The target is the addiction module toxin RelE from Collinsella.

Target sequence: MTRLIFSDTFVDALADVQSERVYQRIITLVSYLEHMPEMGSPDVPEAARRRFGEGARKLVASPFDVLYLYDADRDEVHVDGLVHQRAL

Starting nanobody binder, numbered sequentially rather than by an antibody scheme: QVQLVESGGGLVQAGGSLRLSCAASGSIFSFLTMGWYRQAPGKQRELVAAISLSGRINYADSVKGRFTLSRDNAKNTVYLQMNSLKPEDTAVYYCNVKRYGDYWGQGTQVTVSS

Predicted structure:
């Protein structure tokens, strides 16, 4: 079972989400990473790859993207960012 | 709906240890902060310790160095290890989880005898 590791940056951004429905969508999608760590899209903008790493993947929970990295050697997902789609 | 199941309270001599646990039903990601508050007779409820989803922990000054909070996201459970217990730690301890409001357990009694 893949271990999920959350950055302070992600947690602080998640706490600022104003819509309960969007909040629930984010946590539902992130929870899937425990079983499907590679489900996120690798189609991540250059700015986000520079910020979060070349192997970064995204989960789409409009109006936000969740940015994460999967470390296959350790079987860990690092959930590092929650970014408004217009800010990328 | 969140259900909180608290355990681990009881009677212990001063200097002793107890371990409280609180298991929450539902998605672990619904709870940005999990932790413990306590209330002694005639006193206001006070924060003891709280832990965020990222593992960032905040302790009350009165328990720093003696109490350790940990979180097991896989089990949806938070633990409070209480060491070097003192009679002034006697209180009802309440599990608390936060997101769009506070959810509280029913409380578990901790009594520390001299």
């Amino acid at each position: 079972m893949t271990r999920l590791i959350f950055s302070d940056t992600f947690v602080d951004a998640l706490a600022d989400v104003q819509s309960e429905r969007v909040y629930q969508r984010i946590i539902t999608l992130v929870s899937y990473l425990e079983h499907m760590p590679e489900m996120g899209s690798p189609d991540v903008p250059e700015a986000a790859r520079r910020r979060f790493g070349e192997g970064a993947r995204k989960l789409v929970a409009s109006p936000f993207d969740v940015l994460y990295l999967y470390d296959a050697d350790r079987d860990e997902v690092h959930v590092d960012g929650l970014v408004h789609q217009r800010a990328l | 709906q969140v259900q909180l199941v608290e355990s681990g309270g009881g009677l212990v001599q001063a200097g002793g240890s107890l371990r409280l646990s609180c298991a929450a039903s539902g998605s672990i990601f619904s709870f940005l902060t999990m932790g413990w508050y306590r209330q002694a007779p005639g006193k206001q409820r006070e924060l003891v310790a709280a832990i965020s989803l990222s593992g960032r922990i905040n302790y009350a000054d009165s328990v720093k160095g003696r109490f350790t909070l940990s979180r097991d996201n896989a089990k949806n459970t938070v633990y409070l290890q209480m060491n070097s217990l003192k009679p002034e730690d006697t209180a009802v301890y309440y599990c608390n989880v936060k997101r769009y409001g506070d959810y509280w357990g029913q409380g578990t009694q901790v009594t520390v005898s001299s």

All structures here are computed, so every effect on binding is a prediction, not a measurement.

With the starting nanobody as the template, what does the substitution R99E in CDR3 do?

Result: Predicted affinity falls sharply. The binder's R99 forms a salt bridge with target E20 and lies against target Y23, whereas the candidate cannot be placed reliably. Glutamate reverses the charge, probably turning attraction to E20 into repulsion.

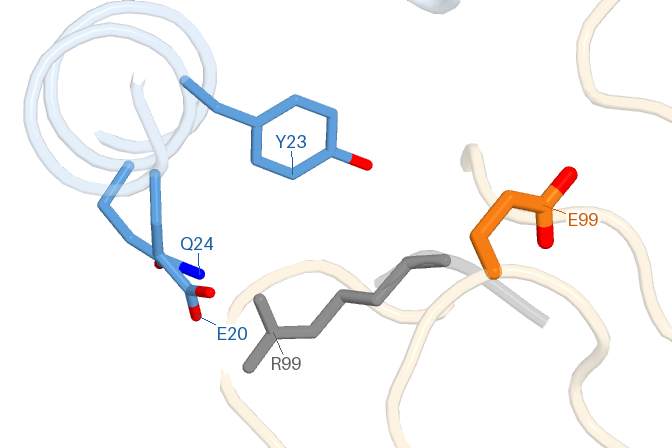
R99E laid onto the template's pose near target E20, Y23 and Q24, with the old side chain gray, the new one orange and target residues blue. Each close-up shows one of several predicted models, with close polar atoms joined by dashes; a bond that most other predictions lack is treated as absent in the text.

What happens with S54N in CDR2?

Result: It is expected to hurt badly. The binder's S54 sits against target F6 and D8 and hydrogen-bonds to D8. With asparagine, no dependable complex emerges. An amide can also form hydrogen bonds, but may be too bulky here.

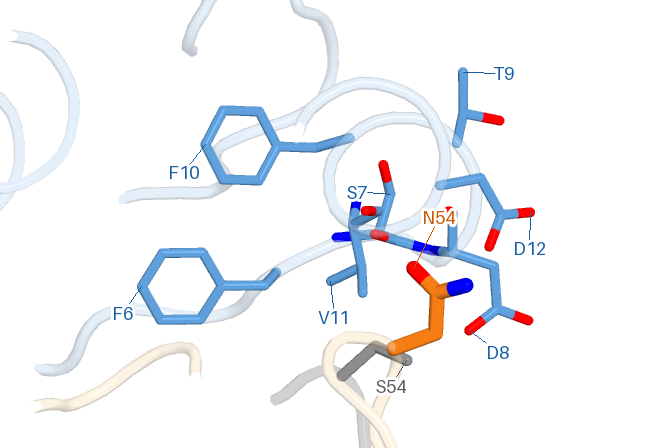
S54N overlaid on the template's pose near target F6, D8 and V11.

How does Y100N in CDR3 fare?

Result: Predicted affinity is about the same, and the template stays. The binder's Y100 rests against target S19 and E20, where a loop meets a helix. Asparagine instead hydrogen-bonds to E20, which may make up for losing the ring.

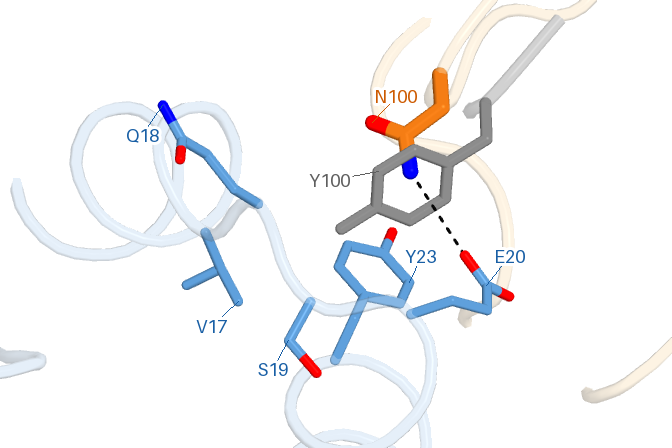
Y100N beside target Q18, S19 and E20.

What follows from combining L53K and R56S in CDR2?

Result: The pair is computed to be strongly unfavorable. In the template, L53 touches target F6 and V11, and R56 forms a salt bridge with target D12. The candidate has no trustworthy binding position. Putting a charge on a nonpolar patch and removing a salt bridge could each be costly, but their effects cannot be separated.

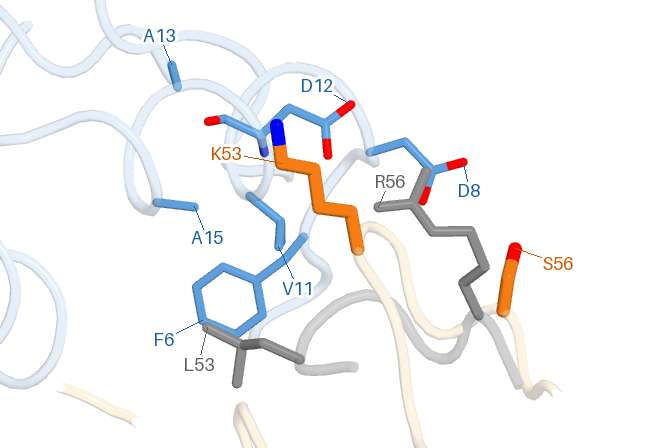
L53K and R56S overlaid on the template's pose near target F6, V11 and D12.

What is the effect of L32M in CDR1?

Result: Predicted affinity drops steeply. The binder's L32 nestles against target L14, A15 and Y23, while the methionine candidate cannot be positioned with confidence. Both side chains are hydrophobic, so the contacts do not explain such a loss, though methionine's greater flexibility may contribute.

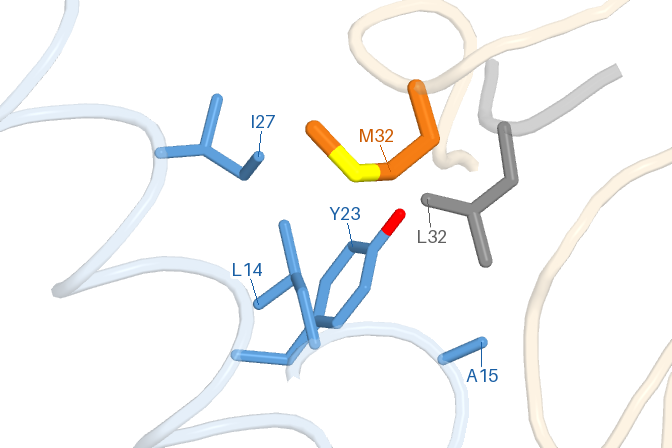
L32M near target L14, A15 and Y23.

What does S52R do in CDR2?

Result: Predicted affinity rises greatly, and this candidate becomes the template. The binder's S52 has no lasting contact with the target. Arginine reaches target D8 and D12, forming salt bridges with both, and lies against V11. These aspartates sit one helical turn apart, which likely suits a long, positively charged side chain. The binder's R56 gives up its own bridge to D12, apparently an affordable trade.

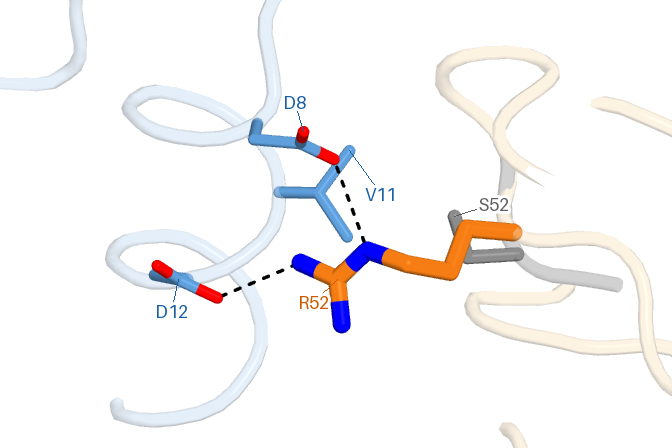
S52R with target D8, V11 and D12.

On the S52R template, how do F31I in CDR1 and Y100I in CDR3 fare together?

Result: They are expected to hurt a great deal. The binder's F31 only grazes target Y23, while Y100 now hydrogen-bonds to the backbone of target Q18 and contacts Q18, S19, E20 and Y23. The candidate's placement is uncertain. Isoleucine cannot make that side-chain hydrogen bond, but the change at 31 may matter too.

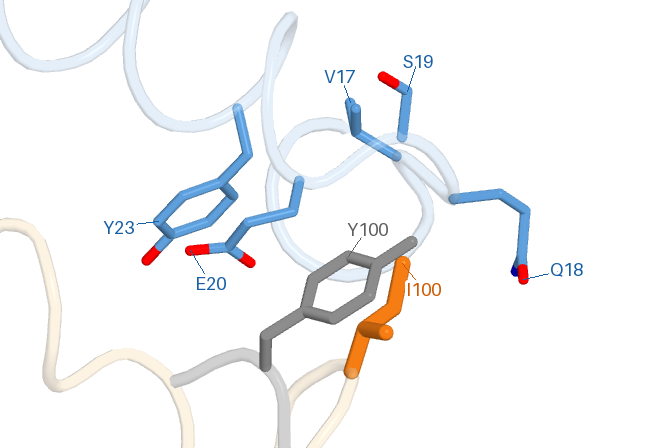
Y100I near target Q18, S19, E20 and Y23.

What about F29L in CDR1 with L53I in CDR2?

Result: A large fall in affinity is predicted. The binder's F29 covers target L4, F6, S31 and E34, but the smaller leucine holds no steady contact. Isoleucine at 53 keeps leucine's contacts with target F6 and V11, and the binder's L32 gains one with V11. Losing the aromatic ring looks the likelier cause, although neither substitution is tested alone.

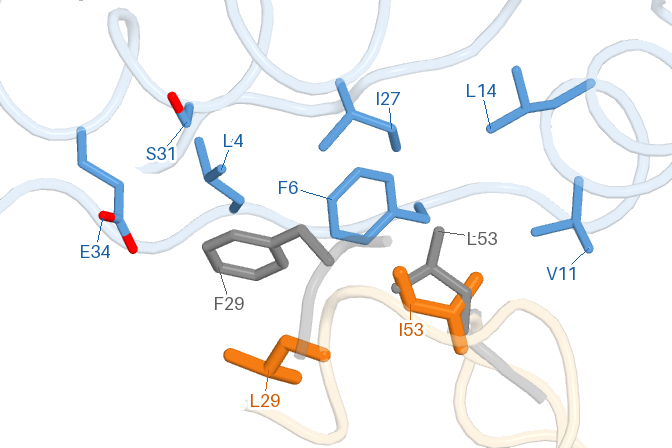
F29L and L53I with target L4, F6, V11, S31 and E34.

What happens when F29H and L32H are made together in CDR1?

Result: The combination is computed to be highly unfavorable. The template's F29 contacts the patch around target L4 and F6, and its L32 contacts target L14, A15 and Y23. With the histidines, no reliable binding arrangement is found. Their polar rings may suit these largely nonpolar surfaces poorly, though either substitution could be responsible.

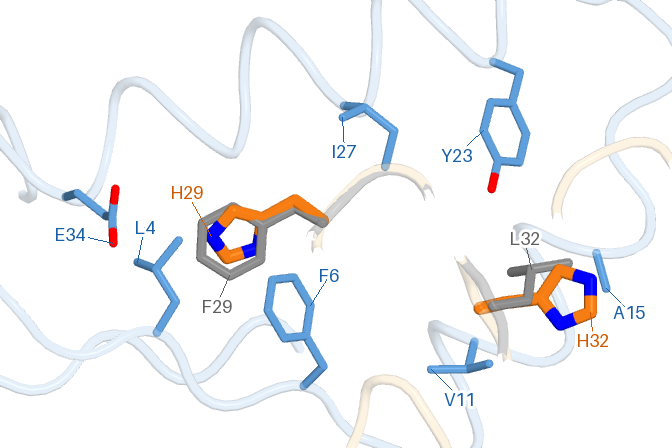
F29H and L32H overlaid on the template's pose near target L4, F6, A15 and Y23.

How do I28T and T33S in CDR1 affect the design?

Result: They are expected to help, and both pass into the template. Neither position touches the target consistently, before or after, so contacts do not explain the gain. The smaller side chains might alter how the loop sits, but neither substitution can be credited individually.

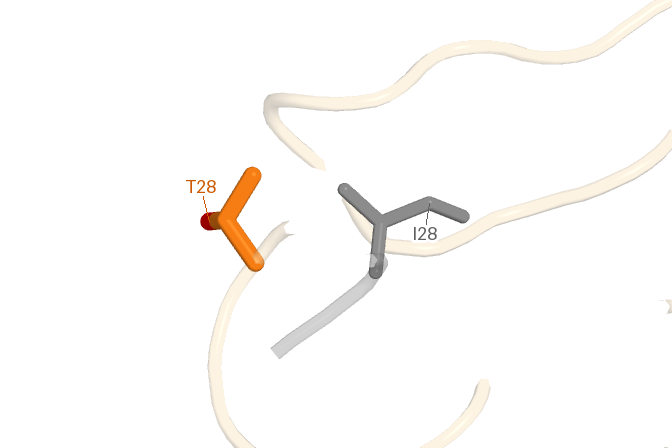
I28T, with no target residue close enough to be drawn.

With S52R, I28T and T33S in place, what does L32I do?

Result: Predicted affinity holds roughly level, so the template keeps leucine. Isoleucine meets the same target residues, L14, A15 and Y23. With the same size and hydrophobic character, it appears to cover the patch about equally well.

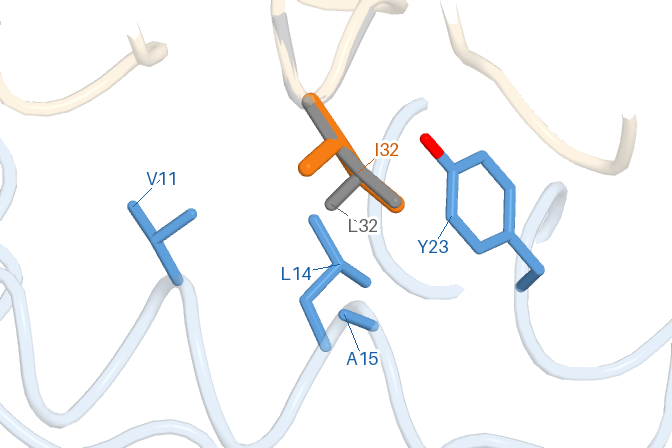
L32I beside target L14, A15 and Y23.

What does L32D do at the same position?

Result: It is expected to hurt severely. Of leucine's partners on the target, aspartate keeps A15 but loses L14 and Y23. The binder's R99 also loses a hydrogen bond to target Q24. A short, charged side chain probably covers this nonpolar surface poorly and is costly to shield from water.

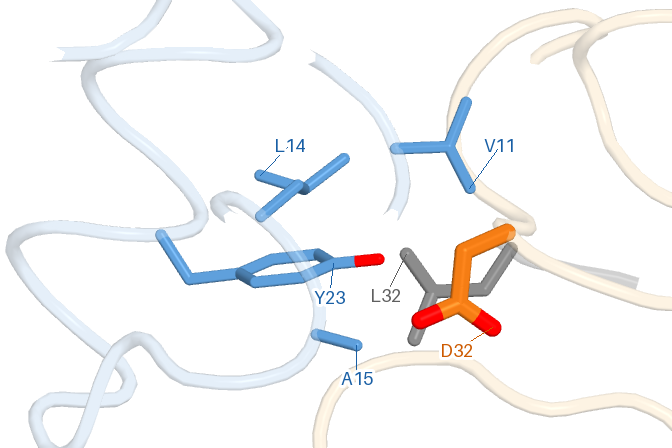
L32D near target L14, A15 and Y23.

How does F31Y in CDR1 compare with the template?

Result: It is computed to be essentially neutral and is not kept. Either ring at binder position 31 merely brushes target Y23, so the added hydroxyl seems to offer little. The hydrogen bond from the binder's R99 to target Q24 disappears here too, suggesting that it is dispensable.

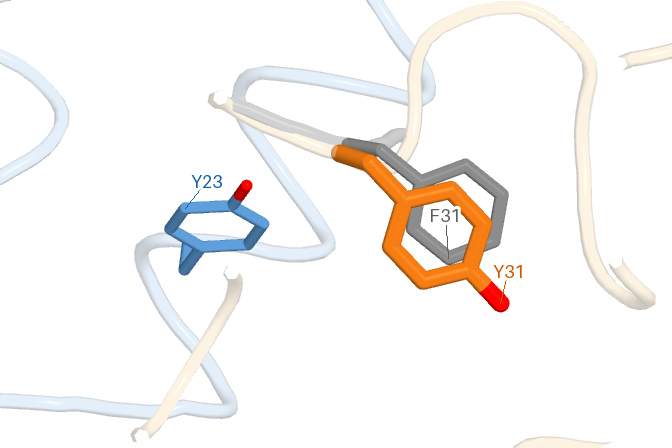
F31Y next to target Y23.

What is the outcome of L32F?

Result: Predicted affinity rises, and phenylalanine joins the template. It keeps leucine's contacts with target A15 and Y23 but not L14, and the binder's R99 again loses its hydrogen bond to target Q24. The gain therefore does not come from reaching more residues. A broad, rigid ring may simply fit better against A15 and the aromatic Y23.

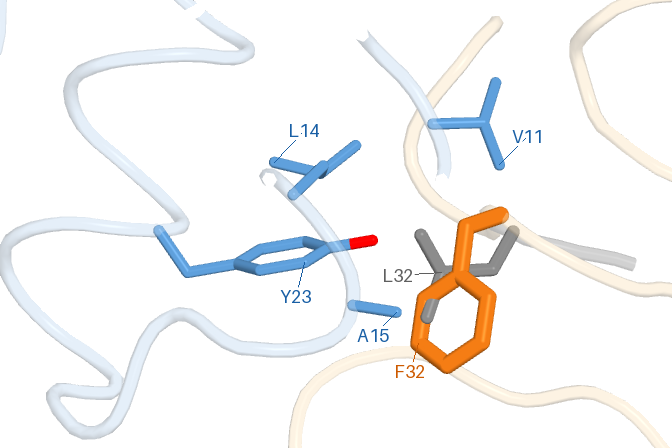
L32F with target L14, A15 and Y23.

On the template that now includes L32F, what do S54H in CDR2 and Y100R in CDR3 do?

Result: Predicted affinity falls a long way. The template's S54 hydrogen-bonds to target D8, and its Y100 hydrogen-bonds to the backbone of target Q18 while lying along Q18, S19 and E20. The candidate's binding position is unresolved. Histidine may crowd position 54, as asparagine may have, but arginine's share of the loss is unknown.

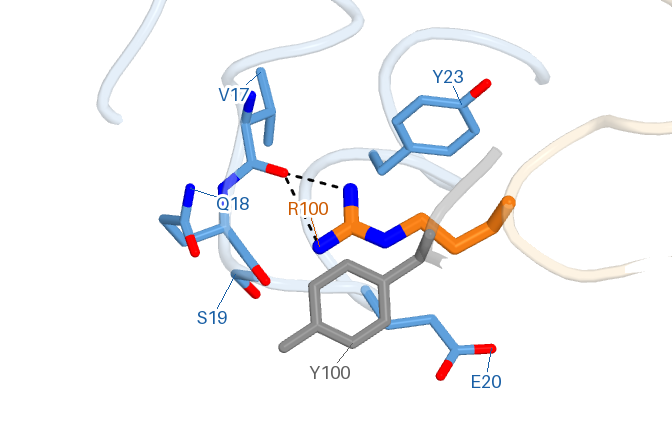
Y100R near target Q18, S19 and E20.

How does R52E in CDR2 change the prediction?

Result: It is computed to be very unfavorable. The binder's R52 pairs with target D8 and D12 and touches V11, whereas the glutamate candidate yields no credible complex. A negative charge facing these aspartates would probably be repelled, consistent with the earlier gain from arginine.

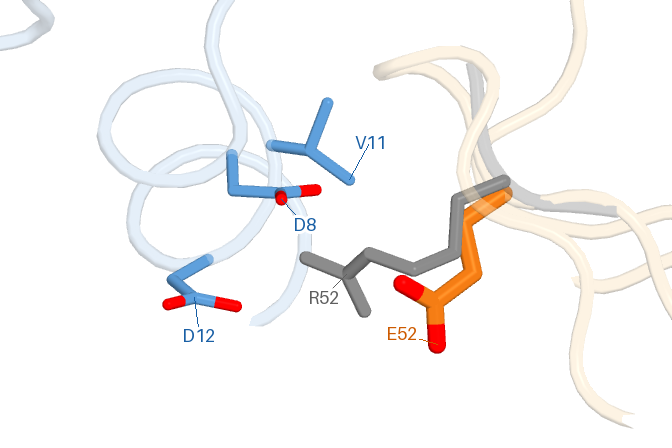
R52E overlaid on the template's pose near target D8, V11 and D12.

What comes of S30Y in CDR1 together with R52I in CDR2?

Result: The pair is expected to hurt heavily. The backbone of the binder's S30 hydrogen-bonds to target Y23. Tyrosine instead contacts target L4, F6, S31 and E34 and hydrogen-bonds to E34, while the binder's F29 loses L4, F6 and E34. The new ring thus seems to displace an existing one.

Meanwhile, isoleucine at 52 forfeits the salt bridges to target D8 and D12 and only skims D8 and V11, although the binder's F32 gains contact with V11. The lost bridges and the rearranged CDR1 could both contribute.

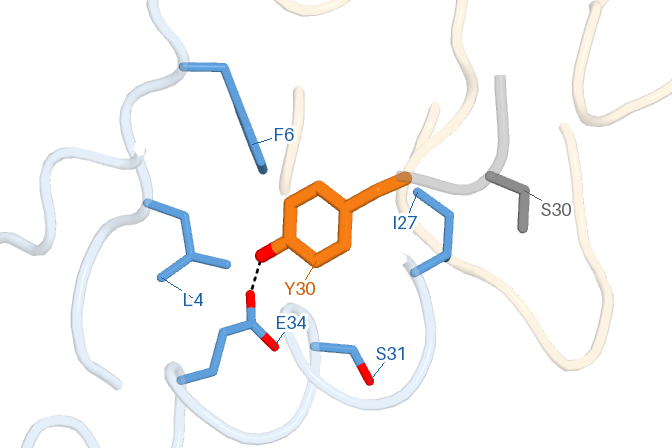
S30Y with target L4, F6, S31 and E34.

The best design overall carries I28T, L32F, T33S and S52R. Its predicted affinity is far higher than that of the starting nanobody, and its interface is modeled with confidence.

Final sequence: QVQLVESGGGLVQAGGSLRLSCAASGSTFSFFSMGWYRQAPGKQRELVAAIRLSGRINYADSVKGRFTLSRDNAKNTVYLQMNSLKPEDTAVYYCNVKRYGDYWGQGTQVTVSS

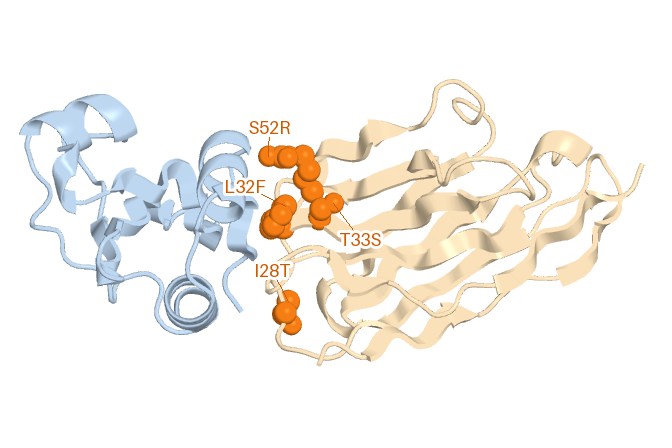
The whole final complex, with the target pale blue, the binder pale orange and the side chains that differ from the start as orange spheres.

On this target, the predictions favor positive charge facing the acidic D8 and D12. Arginine at binder position 52 reaches both and brings the largest predicted gain, while R56 pairs with D8 in the final model. Nearby, position 54 appears to need a small hydrogen-bonding side chain such as serine.

The nonpolar patches favor hydrophobic side chains of suitable shape: phenylalanine at binder position 29 against target L4 and F6, leucine at 53 against F6, and phenylalanine at 32 against A15 and Y23. Leucine and isoleucine serve less well at 32. In CDR3, the favored design keeps R99 against target Y23 and Y100 along target Q18 to E20, although asparagine at 100 performs similarly in the starting design. Outside the interface, T28 and S33 are favored as a pair.

The predictions argue against negative charge at binder positions 32, 52 and 99, methionine at 32 and asparagine at 54. With less certainty, because these come from combined substitutions, they also discourage replacing the ring at 29, placing a charge at 53 or adding a competing ring at 30.